# Replacements in a nanobody directed at a peptidase M56 domain-containing protein

The target was a peptidase M56 domain-containing protein from Flavobacteriales, possibly a single domain of it.

Target sequence: MVRKNRFLVPKGYRAITLYPFIFVRNESDKYDKELINHERIHLRQQKELLALFFYIWYFLDFLFKYLRYRNWDKAYRNIIFEREAYNNQSNLDYLKVRGIWWFWGQ

Starting nanobody (VHH) binder, numbered sequentially along the chain: QGQLVESGGGLVQPGGSLRLSCADAGDDFDIFSLAWYRQAPGKERELVARIRSSGSTNYADFVKGRFTISRDNAKSTLYLQMNSLKPEDTAMYYCARRLPAMDHDDYWGQGTRVTVSA

Predicted starting complex, target first:
């Protein structure tokens, strides 16, 4: 379910996925198919990991990547979940064929 | 300064054409949304065109079919073909990139100057 709520969306980002919702900063972001597909990939990841394990893994993977790369942007885009989302966001049929835990294969 | 290097600018007569190039020395070129911006002296920077990782494009109203944005992921290069140039197209042209989930472009080139004059 996609809702507008700019207070839940971190500064500098257009959207955030908090199972079972996708929150967008601006109403127009609801209609960006690539952005929404990106967030729906995160929604699937969160469902597979019972939400809580996703948030913990996401944070720890970011921390590990940040310590390794010493660069915020490089750490962020190399989080295992973000790599799946960015690599597949332009394929609007991706979630139709995605298997369980496919973030490992990115 | 960044990982983006523009080229192809120059002086051209009204009605002429130029092709701008932007080479990205960074990794993961294919996941970025890419854009061309321009800034005339004393004016604010404005979006000219954007091309998404999917290949879909968006153009500013003033382009009116005269410019074509394209990307070559194999060469990590963004292009802008500018046709039917007018004096009002005179500006510094910048390439930029963003991750689609971000609300801002995170890298900018130094720009290439385009001058359209008789």
């Amino acid at each position: 379910m996609v809702r507008k709520n700019r207070f839940l969306v971190p500064k500098g980002y257009r959207a955030i996925t908090l199972y079972p919702f996708i929150f967008v900063r601006n109403e127009s972001d609801k209609y960006d198919k690539e952005l929404i597909n990106h967030e729906r990939i995160h929604l699937r990841q969160q469902k597979e990991l019972l939400a809580l394990f996703f948030y913990i893994w996401y944070f720890l993977d970011f921390l590990f990547k940040y310590l390794r790369y010493r660069n915020w942007d490089k750490a962020y885009r190399n989080i295992i979940f973000e790599r799946e989302a960015y690599n597949n966001q332009s394929n609007l049929d991706y979630l139709k064929v995605r298997g369980i835990w496919w973030f490992w294969g990115q | 300064q960044g990982q983006l290097v523009e080229s192809g600018g120059g002086l051209v007569q009204p009605g002429g054409s130029l092709r701008l190039s932007c080479a990205d020395a960074g990794d993961d070129f294919d996941i970025f949304s890419l854009a061309w911006y321009r800034q005339a002296p004393g004016k604010e920077r404005e979006l000219v065109a954007r091309i998404r990782s999917s290949g879909s494009t968006n153009y500013a109203d003033f382009v009116k079919g005269r410019f074509t944005i394209s990307r070559d992921n194999a060469k990590s290069t963004l292009y802008l073909q500018m046709n039917s140039l007018k004096p009002e197209d005179t500006a510094m042209y910048y390439c930029a990139r963003r991750l689609p989930a971000m609300d801002h472009d995170d890298y900018w080139g130094q720009g290439t100057r385009v001058t359209v004059s008789a």

All structures and effects on binding were computed predictions, presumably reasonable, and none was measured.

## Round 1: p.Ala101Asp

Binder Ala101, in CDR3, formed a backbone-to-backbone hydrogen bond with target Arg14 and lay against target Tyr86. The predicted effect of p.Ala101Asp was favorable for binding, and the variant became the incumbent, the design on which further replacements were made.

Asp101 kept both contacts and added hydrogen bonds to target Tyr76 and Tyr86, while binder Met102 reached target Trp72. Tyrosine hydroxyls are good partners for a carboxylate, which probably outweighed repulsion from nearby target Glu39 and Glu82.

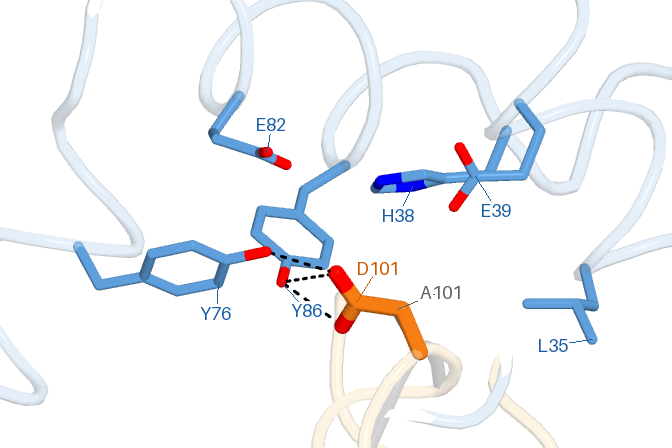
Close-up of p.Ala101Asp (old side chain gray, new orange) with target Glu39, Tyr76, Glu82 and Tyr86 (blue). In every panel, a dashed line is a polar contact in that particular model; some don't hold up in repeat predictions, and the text doesn't count them.

## Round 2: p.Ser53Phe

Binder Ser53, in CDR2, was hydrogen-bonded to target Glu34. Carrying p.Ser53Phe, the modelled complex appeared less stable than the incumbent, which was retained.

The ring rested on target Ser90 but could not supply that bond. Binder Ser54 took over Glu34, Arg52 approached the like-charged target Arg14, and Ile31 lost a backbone hydrogen bond to target Gln89, suggesting that the added bulk disturbed neighboring contacts.

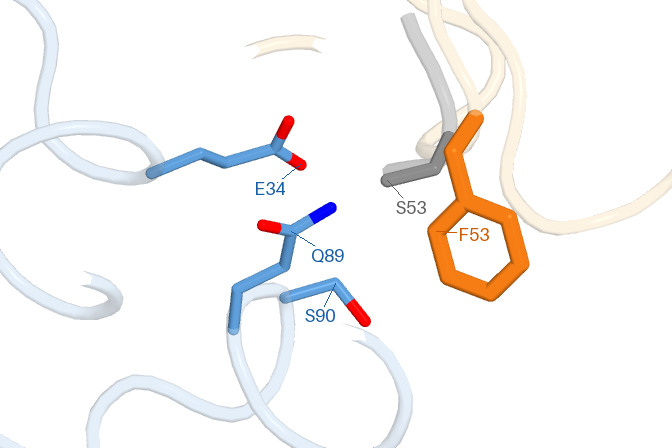
Close-up of p.Ser53Phe with target Glu34, Gln89 and Ser90.

## Round 3: p.Phe32Arg, p.Leu99Phe and p.Pro100Val

Binder Phe32 (CDR1) touched target Arg77. In CDR3, Leu99 sat among target Tyr76, Arg77 and Tyr86, while Pro100 contacted target Tyr86, Gln89 and, through its backbone, Arg14. With all three replaced, predicted binding showed a large loss relative to the incumbent.

No reliable bound arrangement emerged. Charge repulsion between binder Arg32 and target Arg77 was plausible, as was crowding at position 99, but no replacement was isolated.

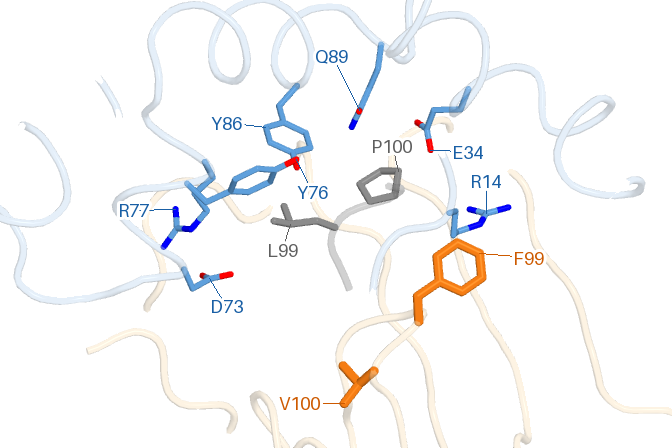
Close-up of p.Pro100Val and p.Leu99Phe, overlaid on the incumbent's pose, with target Tyr76, Arg77, Tyr86 and Gln89.

## Round 4: p.Asp28Leu, p.Ser53Thr and p.Asp101Thr

Binder Asp28 (CDR1) formed salt bridges with target Arg77 and Arg83, Ser53 bonded to target Glu34, and Asp101 bonded to target Tyr76 and Tyr86. The combined effect of replacing them was predicted to be strongly unfavorable for binding.

The variant could not be placed with confidence. Removing two well-partnered carboxylates at once was a likely cause.

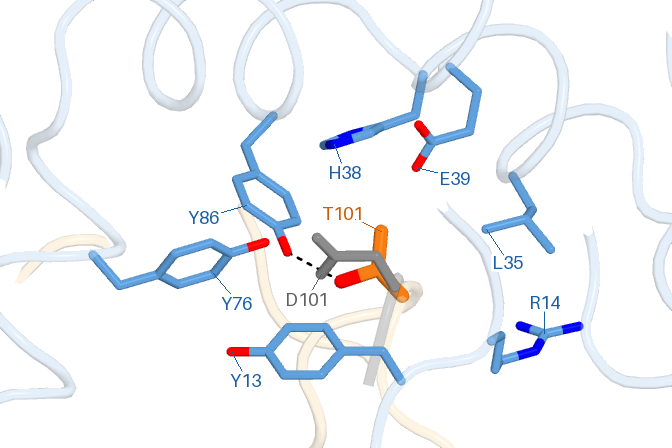
Close-up of p.Asp101Thr with target Arg14, His38, Tyr76 and Tyr86.

## Round 5: p.Asp27Gly, p.Ser53Leu and p.Asp101Ala

Binder Asp27 (CDR1) formed a salt bridge with target Arg77, while Ser53 and Asp101 held their hydrogen bonds to target Glu34 and the tyrosines, respectively. With these replacements, the computed complex appeared less stable than the incumbent.

Gly27 only grazed target Arg77, Leu53 leaned on target Gln89, and Ala101 kept its backbone bond without the tyrosine bonds. Binder Asp28 also lost target Arg83. The loss of polar contacts probably mattered, consistent with round 1, although the contributions could not be separated.

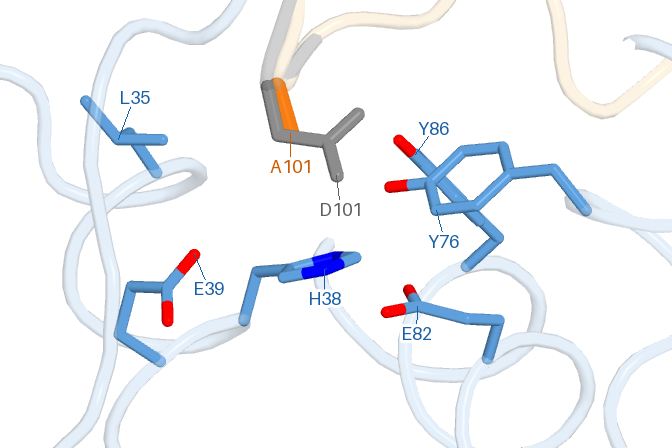
Close-up of p.Asp101Ala with target His38, Tyr76 and Tyr86.

## Round 6: p.Ile31Asp

Binder Ile31, in CDR1, lay against target Tyr86 and made a backbone hydrogen bond to target Gln89. For p.Ile31Asp, the predicted result was a large loss of binding relative to the incumbent.

The binding mode became uncertain. A short, charged side chain presumably could not replace hydrocarbon against the aromatic ring, and would be costly to strip of water.

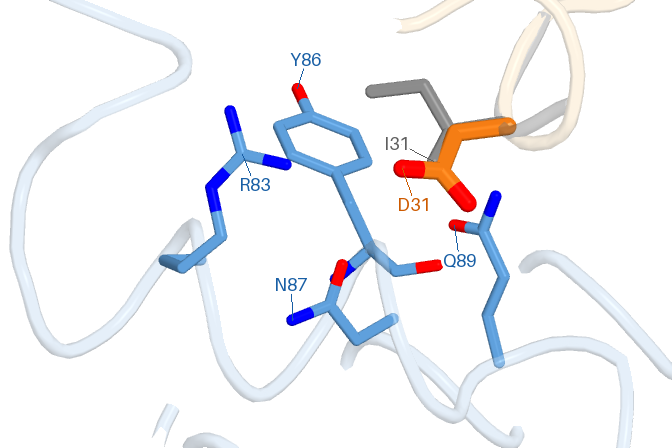
Close-up of p.Ile31Asp, overlaid on the incumbent's pose, with target Arg83, Tyr86, Asn87 and Gln89.

## Round 7: p.Ser53His

Binder Ser53, the hydrogen-bond partner of target Glu34, received a polar ring. The computed effect of p.Ser53His was unfavorable for binding.

His53 touched and hydrogen-bonded to target Gln89 instead, and binder Ile31 lost its backbone bond to that residue. Together with round 2, this suggested that the site suited a small hydroxyl group better than a ring, polar or otherwise.

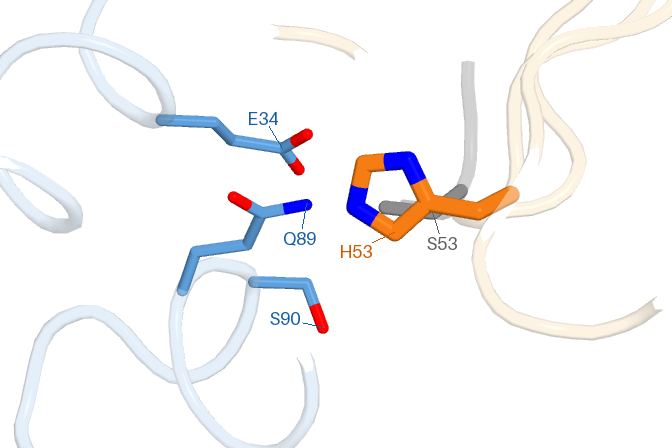
Close-up of p.Ser53His with target Glu34, Gln89 and Ser90.

## Round 8: p.Asp28Gln

Binder Asp28 paired its charge with target Arg77 and Arg83. Carrying p.Asp28Gln, the modelled complex appeared about as stable as the incumbent, which was kept.

Gln28 stayed against target Arg77 and hydrogen-bonded to it and to Asn78. Binder Asp27 gained a salt bridge to target Lys74 and a backbone bond to Arg77. These contacts apparently compensated for the missing charge.

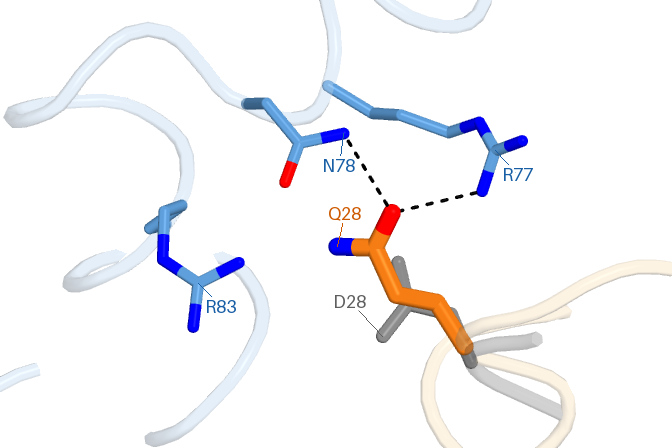
Close-up of p.Asp28Gln with target Arg77, Asn78 and Arg83.

## Round 9: p.Ile31Tyr

Binder Ile31, which contacted target Tyr86 and Gln89, was enlarged to tyrosine. Predicted binding was near parity with the incumbent, and the replacement was not adopted.

Tyr31 preserved both contacts, reached target Arg77, and hydrogen-bonded to target Arg83 and Asn87. However, binder Asp27 traded target Arg77 for Lys74, and Met102 lost target Trp72. Gains and losses may have cancelled, so a richer set of local contacts brought no evident advantage.

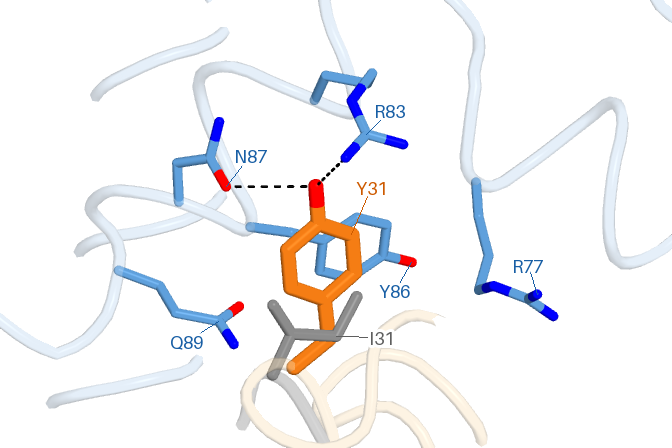
Close-up of p.Ile31Tyr with target Arg77, Arg83, Tyr86, Asn87 and Gln89.

## Round 10: p.Ile31Pro, p.Asp101Asn and p.Met102Gln

Binder Ile31 and Asp101 both engaged target Tyr86, and Met102 (CDR3) nestled among target Tyr13, Trp72 and Tyr76. The predicted effect of the three replacements was strongly unfavorable for binding.

No dependable complex was obtained. Proline might have distorted CDR1, asparagine weakened the bonds to the tyrosines, or glutamine proved too polar for its aromatic surroundings.

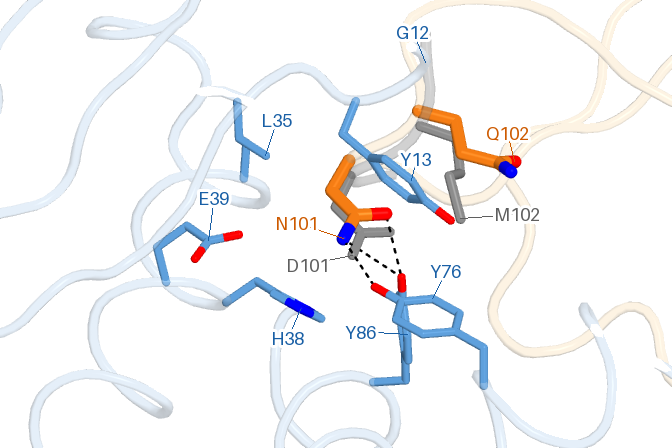
Close-up of p.Asp101Asn and p.Met102Gln with target Tyr13, His38, Tyr76 and Tyr86.

## Round 11: p.Leu99Tyr

Binder Leu99 fitted against target Tyr76, Arg77 and Tyr86. With p.Leu99Tyr alone, the computed complex appeared far less stable than the incumbent.

The binder's position was unresolved. The site seemed to require leucine's compact, nonpolar shape, which a longer, rigid ring could not reproduce.

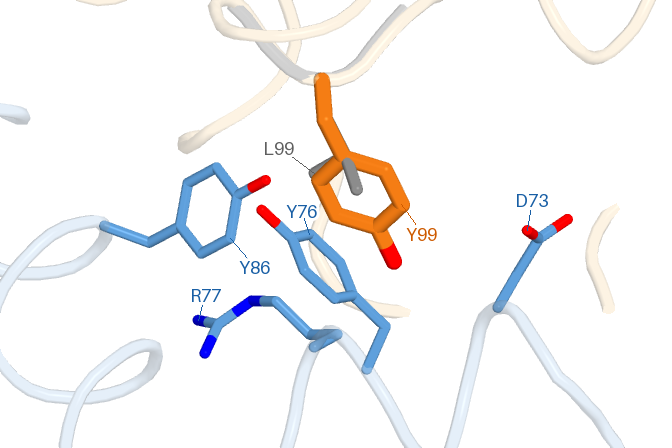
Close-up of p.Leu99Tyr with target Asp73, Tyr76, Arg77 and Tyr86.

## Round 12: p.Asp27Gln, p.Leu99Phe and p.Met102Val

Binder Asp27 paired with target Arg77, while Leu99 and Met102 covered the aromatic surface around target Tyr76. Replacing all three gave a large predicted loss of binding relative to the incumbent.

No trustworthy contacts could be assigned. An aromatic residue at position 99 again accompanied a severe loss, although the shorter Val102 and uncharged Gln27 could also have contributed.

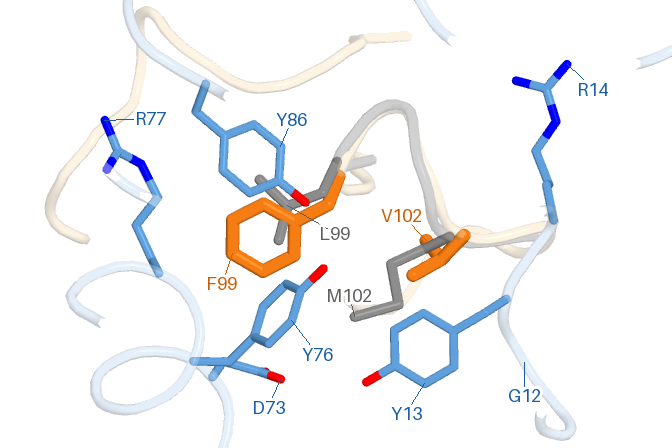
Close-up of p.Leu99Phe and p.Met102Val with target Tyr13, Tyr76, Arg77 and Tyr86.

## Round 13: p.Pro100Val

Binder Pro100 touched target Tyr86 and Gln89 and made a backbone hydrogen bond to target Arg14. On its own, p.Pro100Val was predicted to be favorable for binding, and it joined Asp101 in the incumbent.

Val100 retained target Arg14 and Gln89 and exchanged Tyr86 for Glu34, Leu35 and His38, while binder Asp27 gained a salt bridge to target Lys74. The branched side chain probably filled this helical surface better. The loss in round 3 therefore likely arose from the accompanying replacements or the combination.

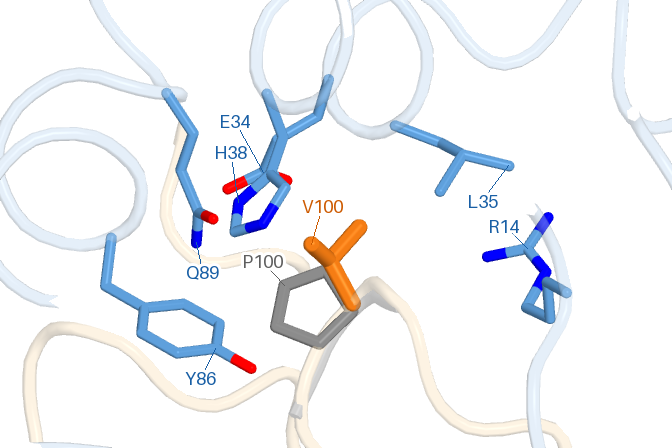
Close-up of p.Pro100Val with target Arg14, Glu34, Leu35, His38 and Gln89.

## Round 14: p.Leu99Asp

Binder Leu99, still against target Tyr76, Arg77 and Tyr86, was given a negative charge. Carrying p.Leu99Asp, the modelled complex appeared far less stable than the incumbent.

No convincing placement was found, despite the possibility of pairing with target Arg77. Taken with the aromatic variants, this suggested that both shape and hydrophobicity mattered here.

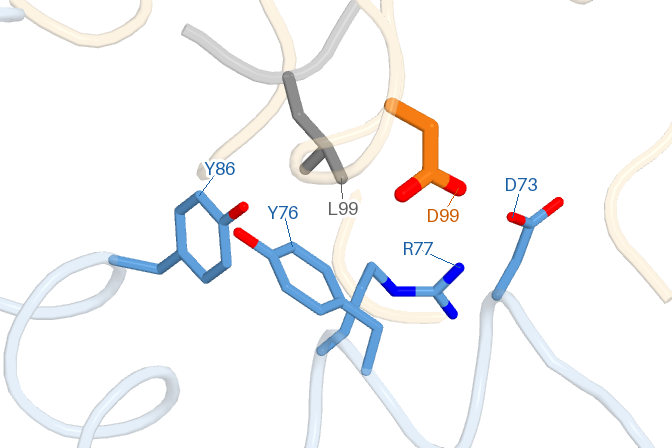
Close-up of p.Leu99Asp, overlaid on the incumbent's pose, with target Asp73, Tyr76, Arg77 and Tyr86.

## Round 15: p.Asp30Ser, p.Asp103Glu and p.Tyr107Arg

Binder Asp103 (CDR3) touched target Gly12 and shared a backbone hydrogen bond with it; Asp30 (CDR1) and Tyr107 (CDR3) had no persistent target contact. The predicted result was a gain in binding over the incumbent, and all three replacements were carried forward.

Glu103 kept the Gly12 contacts and lay along target Arg25, forming a salt bridge that Asp103 had made in the starting design but lacked in the incumbent. Its longer reach may have helped. Ser30 and Arg107 still made no lasting contact, but indirect contributions could not be excluded.

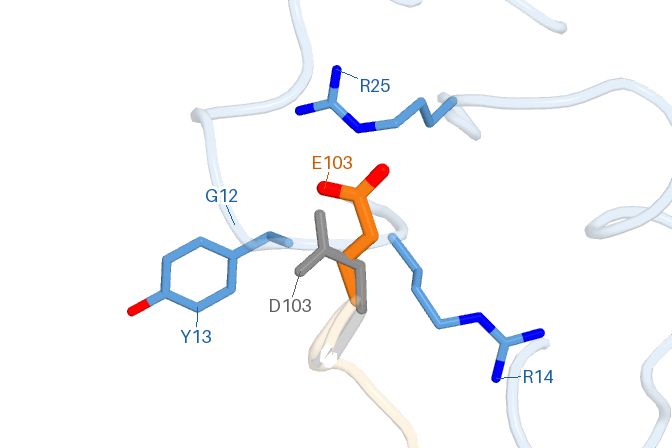
Close-up of p.Asp103Glu with target Gly12, Tyr13, Arg14 and Arg25.

## Round 16: p.Asp106Asn

Binder Asp106, in CDR3, lay near the like-charged target Asp73. The computed effect of p.Asp106Asn was roughly neutral for binding, leaving the incumbent unchanged.

Asn106 turned the apparent repulsion into a hydrogen bond, while binder Asp101 lost contact with target His38. Either these changes balanced, or the repulsion had cost little.

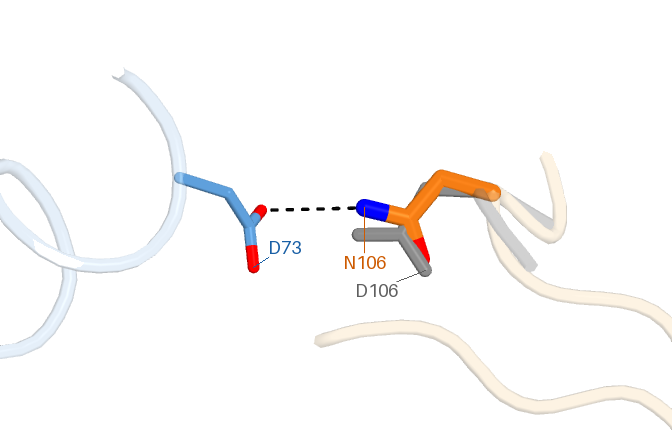
Close-up of p.Asp106Asn with target Asp73.

## Round 17: p.Asp28Pro, p.Arg52Thr and p.Arg107Tyr

Binder Asp28 bridged target Arg77 and Arg83, Arg52 (CDR2) brushed target Asp32 and Glu34, and Arg107 had no regular target partner. With these replacements, the predicted complex appeared less stable than the incumbent.

Pro28 scarcely reached target Arg77, Thr52 only skimmed target Glu34, and Tyr107 remained unengaged. Unlike glutamine in round 8, proline offered no hydrogen bonds in place of the salt bridges, a plausible explanation that was not tested separately.

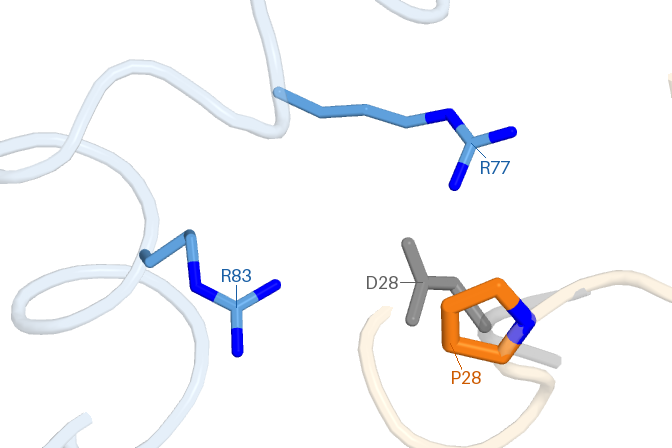
Close-up of p.Asp28Pro with target Arg77 and Arg83.

## Round 18: p.Asp27Ser, p.Asp28Glu and p.Ser53Thr

Binder Asp27 paired with target Arg77, Asp28 with target Arg77 and Arg83, and Ser53 now hydrogen-bonded to both target Glu34 and Gln89. Predicted binding of the variant showed a loss relative to the incumbent.

Glu28 preserved the salt bridges, but Ser27 disengaged and Thr53 bonded only to Glu34. Binder Ile31 also lost its bond to target Gln89, and Leu99 its contact with target Arg77. Several small losses may have accumulated.

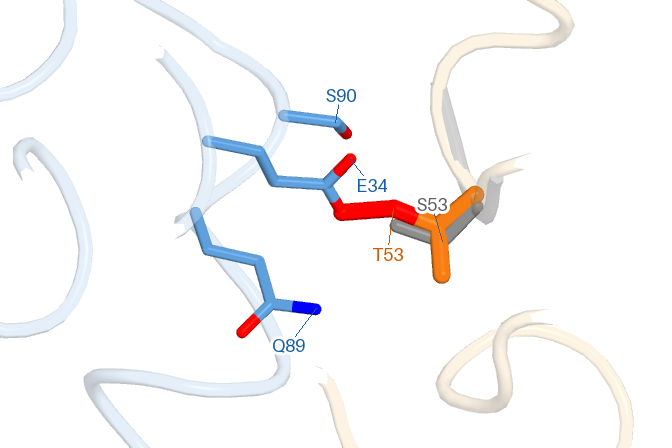
Close-up of p.Ser53Thr with target Glu34, Gln89 and Ser90.

## The resulting design

The best design carried p.Asp30Ser, p.Pro100Val, p.Ala101Asp, p.Asp103Glu and p.Tyr107Arg. It was predicted to bind far better than the starting nanobody, with moderate confidence in its modelled interface.

Final sequence: QGQLVESGGGLVQPGGSLRLSCADAGDDFSIFSLAWYRQAPGKERELVARIRSSGSTNYADFVKGRFTISRDNAKSTLYLQMNSLKPEDTAMYYCARRLVDMEHDDRWGQGTRVTVSA

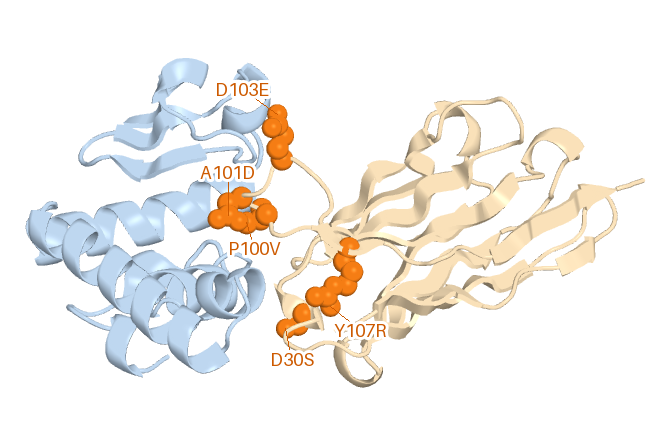
The whole final complex, with the target pale blue, the binder pale orange and side chains differing from the start as orange spheres.

## What the predictions favored

The binder's CDR3 carried the core of the interface, with backbone bonds to target Gly12 and Arg14. The predictions favored Leu99 against target Tyr76, Arg77 and Tyr86, a small branched hydrophobe at position 100, and aspartate at 101 to accept hydrogen bonds from the tyrosines. Single replacements supported each of these. A flexible, nonpolar Met102 among the target's aromatic rings and Glu103 reaching target Arg25 were supported only by combined replacements.

Around that core, the predictions favored acidic binder residues at 27 and 28 facing the target's arginines, although glutamine was tolerated at 28. Position 31 suited isoleucine or tyrosine against target Tyr86, and position 53 suited a small hydrogen-bonding serine. They disfavored aspartate at 31 or 99, rings at 53 or 99, and combinations that removed salt bridges without supplying other polar contacts.